Researcher: The target is a bacterial glutaredoxin domain-containing protein: MGIVKIFYKDDCPMCPMAKQLKDHLREKNVAVDDFNVGTTEGLAEATFYRVMALPTILVEDEAENSLGEWRGNVPHIDEVLSAVHSA

The starting binder is a nanobody: EVQLVESGGGLVQPGGSLRLSCAASGFTFSDYVMSWVRQAPGKGLEWVADIGLDPFLTYYVDSVKGRFTISRDNAKKSLYLQMNSLRAEDTAVYYCARVSDYTRDEIEIDHRGQGTLVTVSS

Here is the predicted structure of the unmutated complex.
């Protein structure tokens, strides 16, 4: 079962939609880690994943293999759930 | 027509500084990840730095971290590379490049300029 990672910053126009996605995923008991790239820790994580647009949504398995990526856009929740369950 | 025009190269002593500029035209500059790549004499292309759609998101090859700073001005459609503490190994033709696609592990470049020569020599 995949883990969702969401990258954002506070003044990003599309990031409110990513927050709504996060909340809906958590209501469905999907593991979601979110990262504010304005913090040292969030930027370090963004660097590892080569995040170049915000928001960015990634889904990975436990071995860090990519199951889905949306860079600079917010997918419909069904796309994310499909990726989470593809592992 | 996509055009990328680099400038600011020249001859500089080790430890010196240069600022490269790239003027972009023919596309919506703010929609693209941009990159600096370089080619040393007799070598292949080496990636140097990337800058995201958000200019806060910057990445560098290890050999230039702490010495080089990539930046962009979307209003002026311009990309920059501030190069400090230059070393002989930095001698290369530097190219402004437009990124067409990227993943965690790779970037793809679909356009680059003519290049600007940087020579670091005593």
């Amino acid at each position: 079962m995949g883990i969702v990672k969401i990258f954002y910053k506070d003044d990003c126009p599309m990031c409110p939609m990513a927050k709504q996605l996060k909340d809906h995923l958590r209501e469905k008991n999907v593991a979601v880690d979110d990262f504010n790239v304005g913090t040292t820790e969030g930027l370090a994580e963004a660097t590892f994943y080569r995040v170049m647009a915000l928001p960015t949504i990634l889904v990975e398995d436990e071995a860090e293999n990519s199951l889905g990526e949306w860079r600079g856009n917010v997918p419909h929740i069904d796309e994310v759930l499909s990726a989470v369950h593809s592992a | 027509e996509v055009q990328l025009v680099e400038s600011g190269g020249g001859l500089v002593q080790p430890g010196g500084s240069l600022r490269l500029s790239c003027a972009a035209s023919g596309f919506t500059f703010s929609d693209y990840v941009m990159s600096w790549v370089r080619q040393a004499p007799g070598k292949g292309l080496e990636w140097v730095a990337d800058i995201g759609l958000d200019p806060f998101l910057t990445y560098y090859v290890d050999s230039v971290k702490g010495r080089f700073t990539i930046s962009r001005d979307n209003a002026k459609k311009s990309l920059y590379l501030q190069m400090n503490s230059l070393r002989a190994e930095d001698t290369a033709v530097y190219y402004c490049a437009r990124v067409s696609d990227y993943t965690r592990d790779e970037i793809e470049i679909d356009h680059r300029g003519q290049g600007t020569l940087v020579t670091v020599s005593s």

Where do they meet?

Modeller: The site centres on the target loop from R50 to L54, with K9 and the helix bearing L43, A46 and T47 nearby. The binder's CDR2 supplies most contacts, and all three CDRs reach target M52. Numbering is sequential along each chain. These structures and binding effects may be plausible, but all are computed rather than measured.

Researcher: What does G to L at binder position 52 do?

Modeller: Predicted binding is greatly reduced. This CDR2 glycine only grazes target M52, and with leucine no reliable pose emerges. The loop may lack room for a side chain.

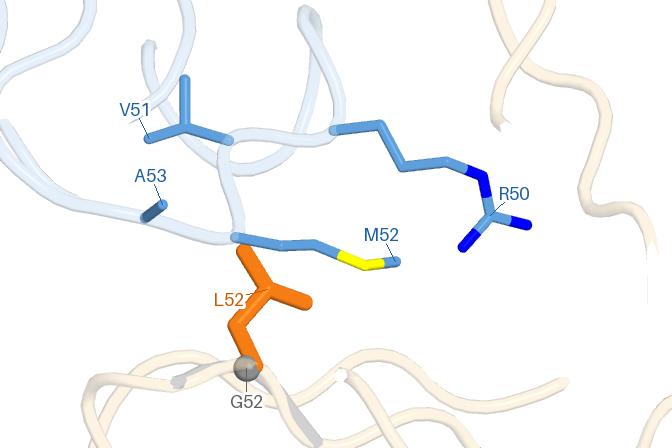
G to L at position 52, overlaid on the parent pose near target R50 to A53, with the old residue gray, the new orange and the target blue. Here and below, any dashes link polar atoms that lie close in one sampled model; some don't hold up in repeat predictions, and the text doesn't count them.

Researcher: And D to V at 54, Y to H at 59 and R to Y at 104?

Modeller: Together they sharply reduce predicted binding. In the parent sequence, binder D54 and R104 form salt bridges with target K9 and E60, while Y59 hydrogen-bonds to the backbone of target A46 and V51. The variant cannot be placed confidently, perhaps because both charges are gone.

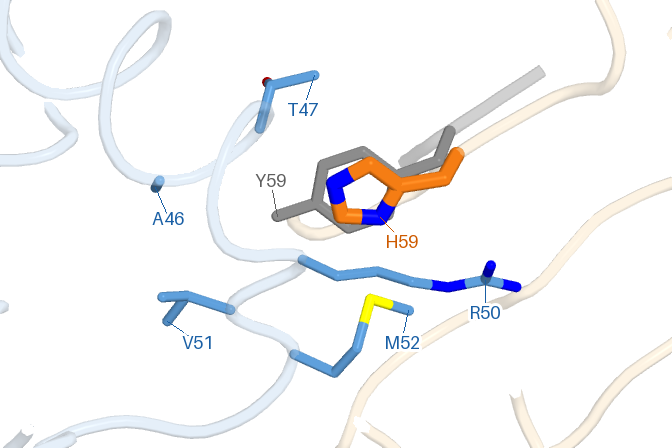
Y to H at position 59, beside target A46, T47 and V51.

Researcher: What about F to A at 56, Y to F at 59 and T to W at 103?

Modeller: Predicted binding is reduced. Alanine gives up F56's packing against target V37 and L43, F59 lacks the hydroxyl that bonds to the target backbone, and binder L57 loses target V51. W103 gains a backbone hydrogen bond to target R50, apparently too little compensation.

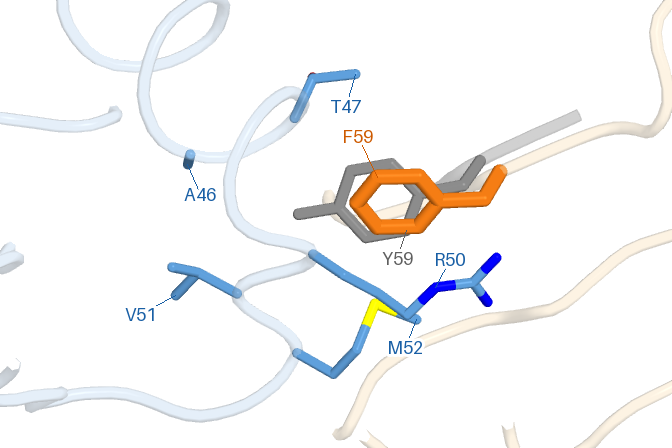
Y to F at position 59, beside target A46, T47 and V51.

Researcher: Take F to L at 56, R to K at 104 and I to L at 107.

Modeller: Predicted binding improves, and this design becomes the parent sequence. Binder Y102 gains packing against target A53, but L56 and L107 only brush the target, and K104 loses the arginine's contacts with target F48, Y49 and E60. These mostly lighter contacts don't explain the gain, and no single mutation can be credited.

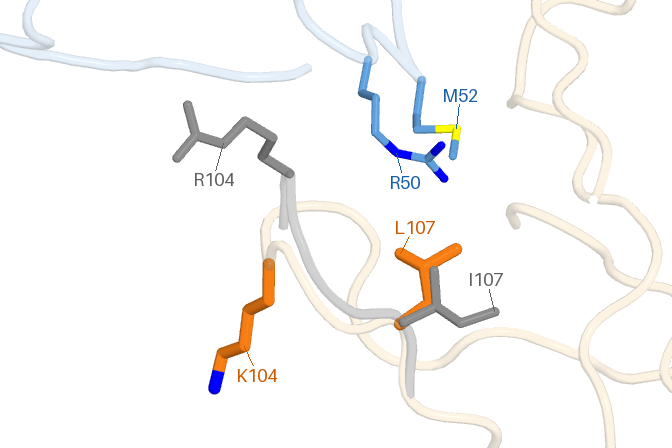
R to K at 104 and I to L at 107 near target R50 and M52, with the earlier binder overlaid on the new pose.

Researcher: From there, G to W at 52, D to Q at 54 and L to V at 57?

Modeller: Predicted binding is much reduced, with no dependable pose. Tryptophan may crowd the loop, glutamine lacks the charge that pairs with target K9, and valine shortens a side chain lying against target V51, M52 and A53.

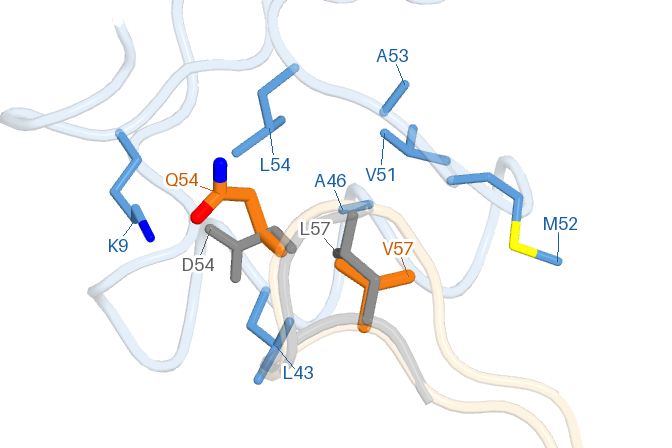
D to Q at 54 and L to V at 57, overlaid near target K9 and V51 to L54.

Researcher: How about D to Y at 54, Y to E at 59 and L to F at 107?

Modeller: This design greatly reduces predicted binding. Its placement is uncertain, but losing the salt bridge to target K9 could matter, as could putting a carboxylate where tyrosine bonds to the target backbone.

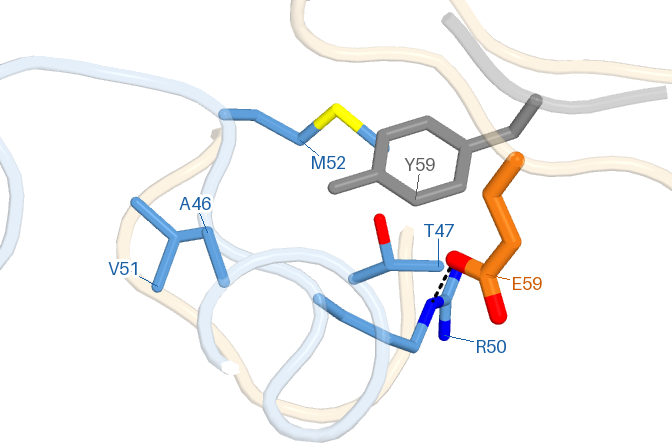
Y to E at position 59, beside target T47, R50 and V51.

Researcher: G to M at 52, L to Y at 53 and D to I at 54?

Modeller: Predicted binding is strongly reduced, leaving no trustworthy complex. In the parent sequence, binder L53 makes a backbone-to-backbone hydrogen bond with target M52 and rests against A53. Such bonds need precise alignment, which rewriting three adjacent residues could disturb.

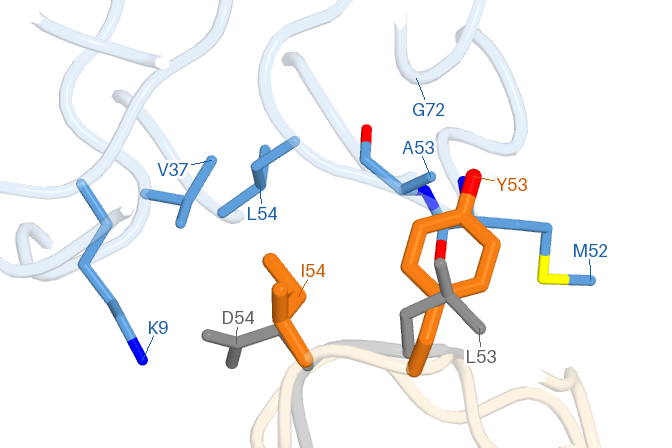
L to Y at 53 and D to I at 54, overlaid near target K9, M52 and A53.

Researcher: What happens with V to A at 33 alone?

Modeller: It reduces predicted binding. This CDR1 valine sits against target M52, which alanine hardly reaches. The methionine seems to benefit from that hydrophobic cover.

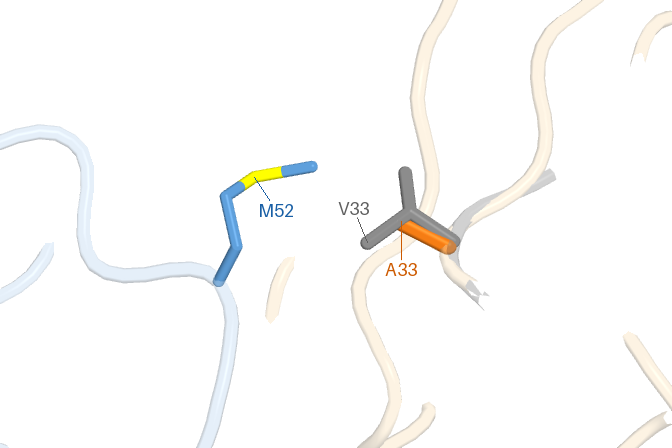
V to A at position 33, beside target M52.

Researcher: And V to M at 33, Y to Q at 59 and T to E at 103?

Modeller: Predicted binding is reduced here too. M33 still meets target M52, Q59 hydrogen-bonds to the backbone of target T47, and E103 holds no lasting contact. Binder L57 gains target V37 and binder D105 pairs with target R50, but binder L53 loses target A53. These mixed changes don't identify the cause.

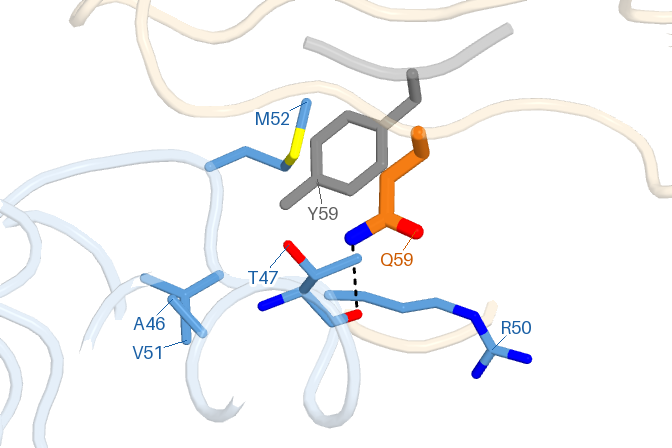
Y to Q at position 59, beside target T47, R50 and M52.

Researcher: D to W at 50, L to M at 57 and Y to I at 102?

Modeller: The reduction in predicted binding is large, and no convincing pose remains. Tryptophan removes binder D50's salt bridge with target R50 and adds bulk. All three original residues also touch target M52, so its surroundings may be disrupted.

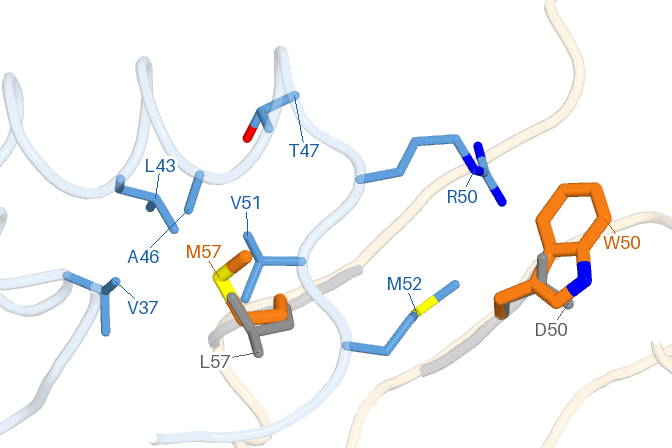
D to W at 50 and L to M at 57, overlaid near target R50, V51 and M52.

Researcher: What of D to S at 54, Y to R at 59 and Y to H at 102?

Modeller: Predicted binding is heavily reduced, and the new contacts are unresolved. Serine cannot form the salt bridge to target K9, and arginine brings positive charge near target R50. Either could contribute.

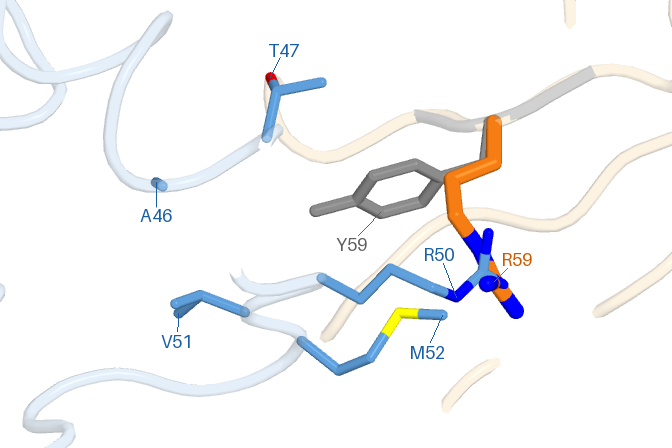
Y to R at position 59, overlaid near target T47, R50 and M52.

Researcher: S to N at 100?

Modeller: Predicted binding is essentially unchanged. Neither residue at this CDR3 position keeps steady contact with the target, which probably explains it. The parent sequence retains serine.

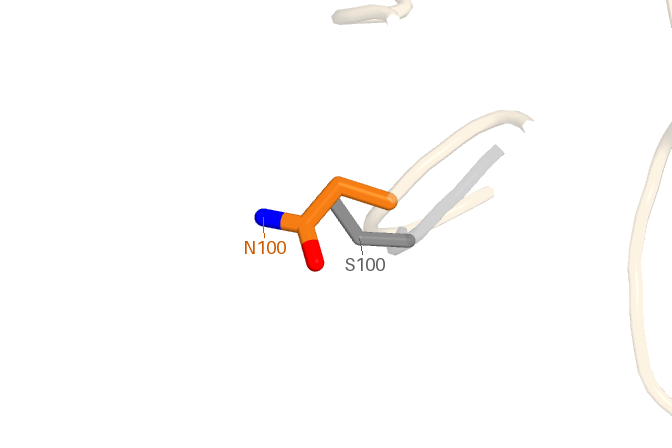
S to N at position 100, with no target residue close enough to show.

Researcher: V to Q at 33, G to F at 52 and Y to D at 102?

Modeller: They greatly reduce predicted binding, and the binder has no clear placement. Polar side chains replace two that cover target M52, while a bulky ring replaces glycine. Any of these could be responsible.

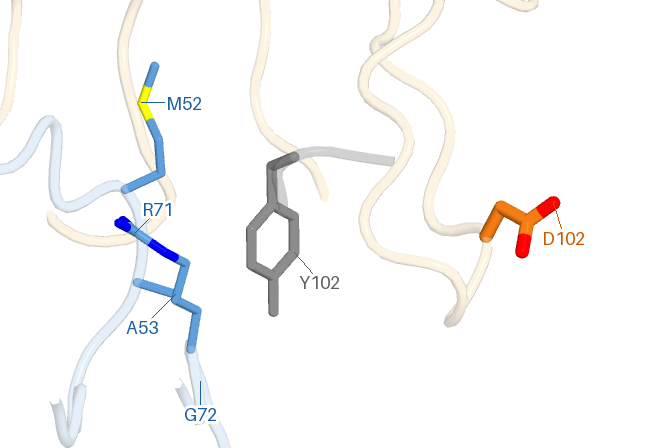
Y to D at position 102, overlaid near target M52, A53 and R71.

Researcher: What about Y to Q at 59 by itself?

Modeller: Predicted binding is greatly improved, making this the new parent sequence. The hydrogen bond moves from the backbone of target V51 to that of T47, and packing against target R50 and M52 persists, although binder Y102 loses its own M52 contact. The slimmer, flexible amide may suit the junction of helix and loop better. The earlier design containing Q59 therefore probably suffers from M33, E103 or their combination with it: a helpful mutation can be masked by its companions.

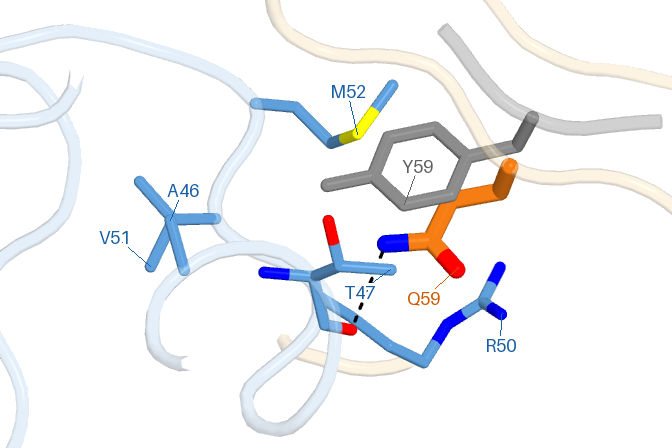
Y to Q at position 59, among target T47, R50, V51 and M52.

Researcher: On that parent, I to M at 51, L to Y at 53 and K to L at 104?

Modeller: Predicted binding is sharply reduced, with no reliable pose. Binder I51 and K104 only skim target M52 and R71, respectively. That makes L53, with its backbone bond, the likelier sensitive position, though this design doesn't isolate it.

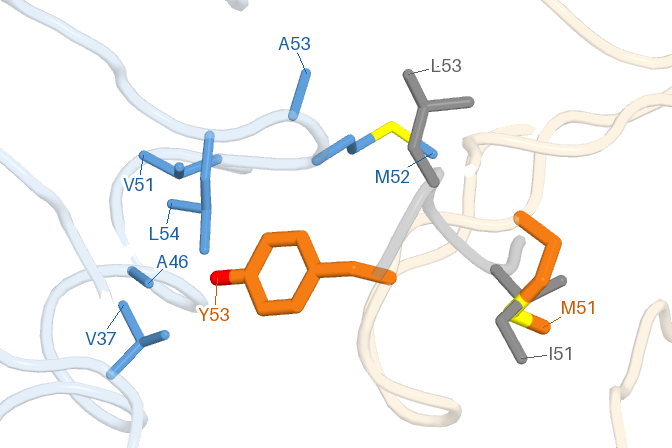
I to M at 51 and L to Y at 53, near target M52 and A53.

Researcher: And G to A at 52?

Modeller: Even this greatly reduces predicted binding. One added methyl group beside target M52 leaves no confident placement. The position may be very tight, or need a backbone shape that favors glycine. Both readings fit every larger replacement.

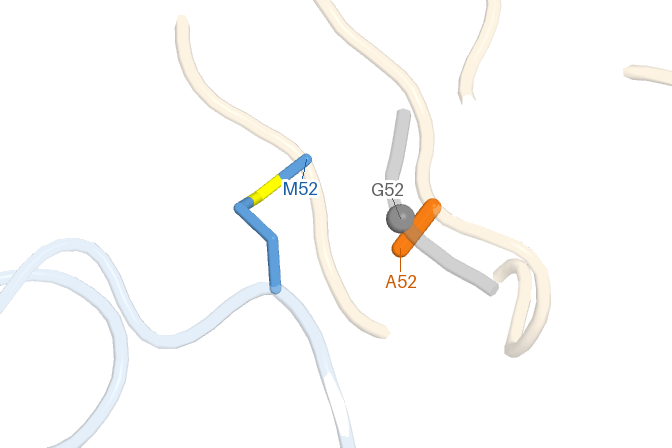
G to A at position 52, beside target M52.

Researcher: Which design is best overall?

Modeller: The one carrying F to L at 56, Y to Q at 59, R to K at 104 and I to L at 107: EVQLVESGGGLVQPGGSLRLSCAASGFTFSDYVMSWVRQAPGKGLEWVADIGLDPLLTQYVDSVKGRFTISRDNAKKSLYLQMNSLRAEDTAVYYCARVSDYTKDELEIDHRGQGTLVTVSS

Its predicted binding is greatly improved over the start, with moderate confidence in the interface.

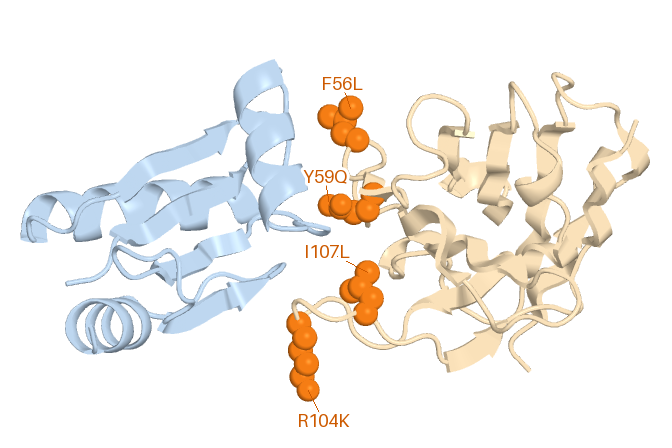
The final complex, with the target pale blue, the binder pale orange and the mutated side chains as orange spheres.

Researcher: What does this target want from a binder?

Modeller: The predictions favor hydrophobic cover over target V51 to L54 from binder V33, L53, L57 and Y102, with L53's backbone bonded to target M52. They favor acidic binder residues at 50 and 54, facing target R50 and K9. Of those binder positions, only 33 is mutated alone, so the rest rely on contacts and combined mutations.

The clearest preferences are glycine at binder position 52 and glutamine at 59, bonding to the backbone of target T47. The salt bridge to target E60 appears dispensable. The predictions argue against adding a side chain at 52, shrinking V33, or removing the acids that meet the target's positive charges.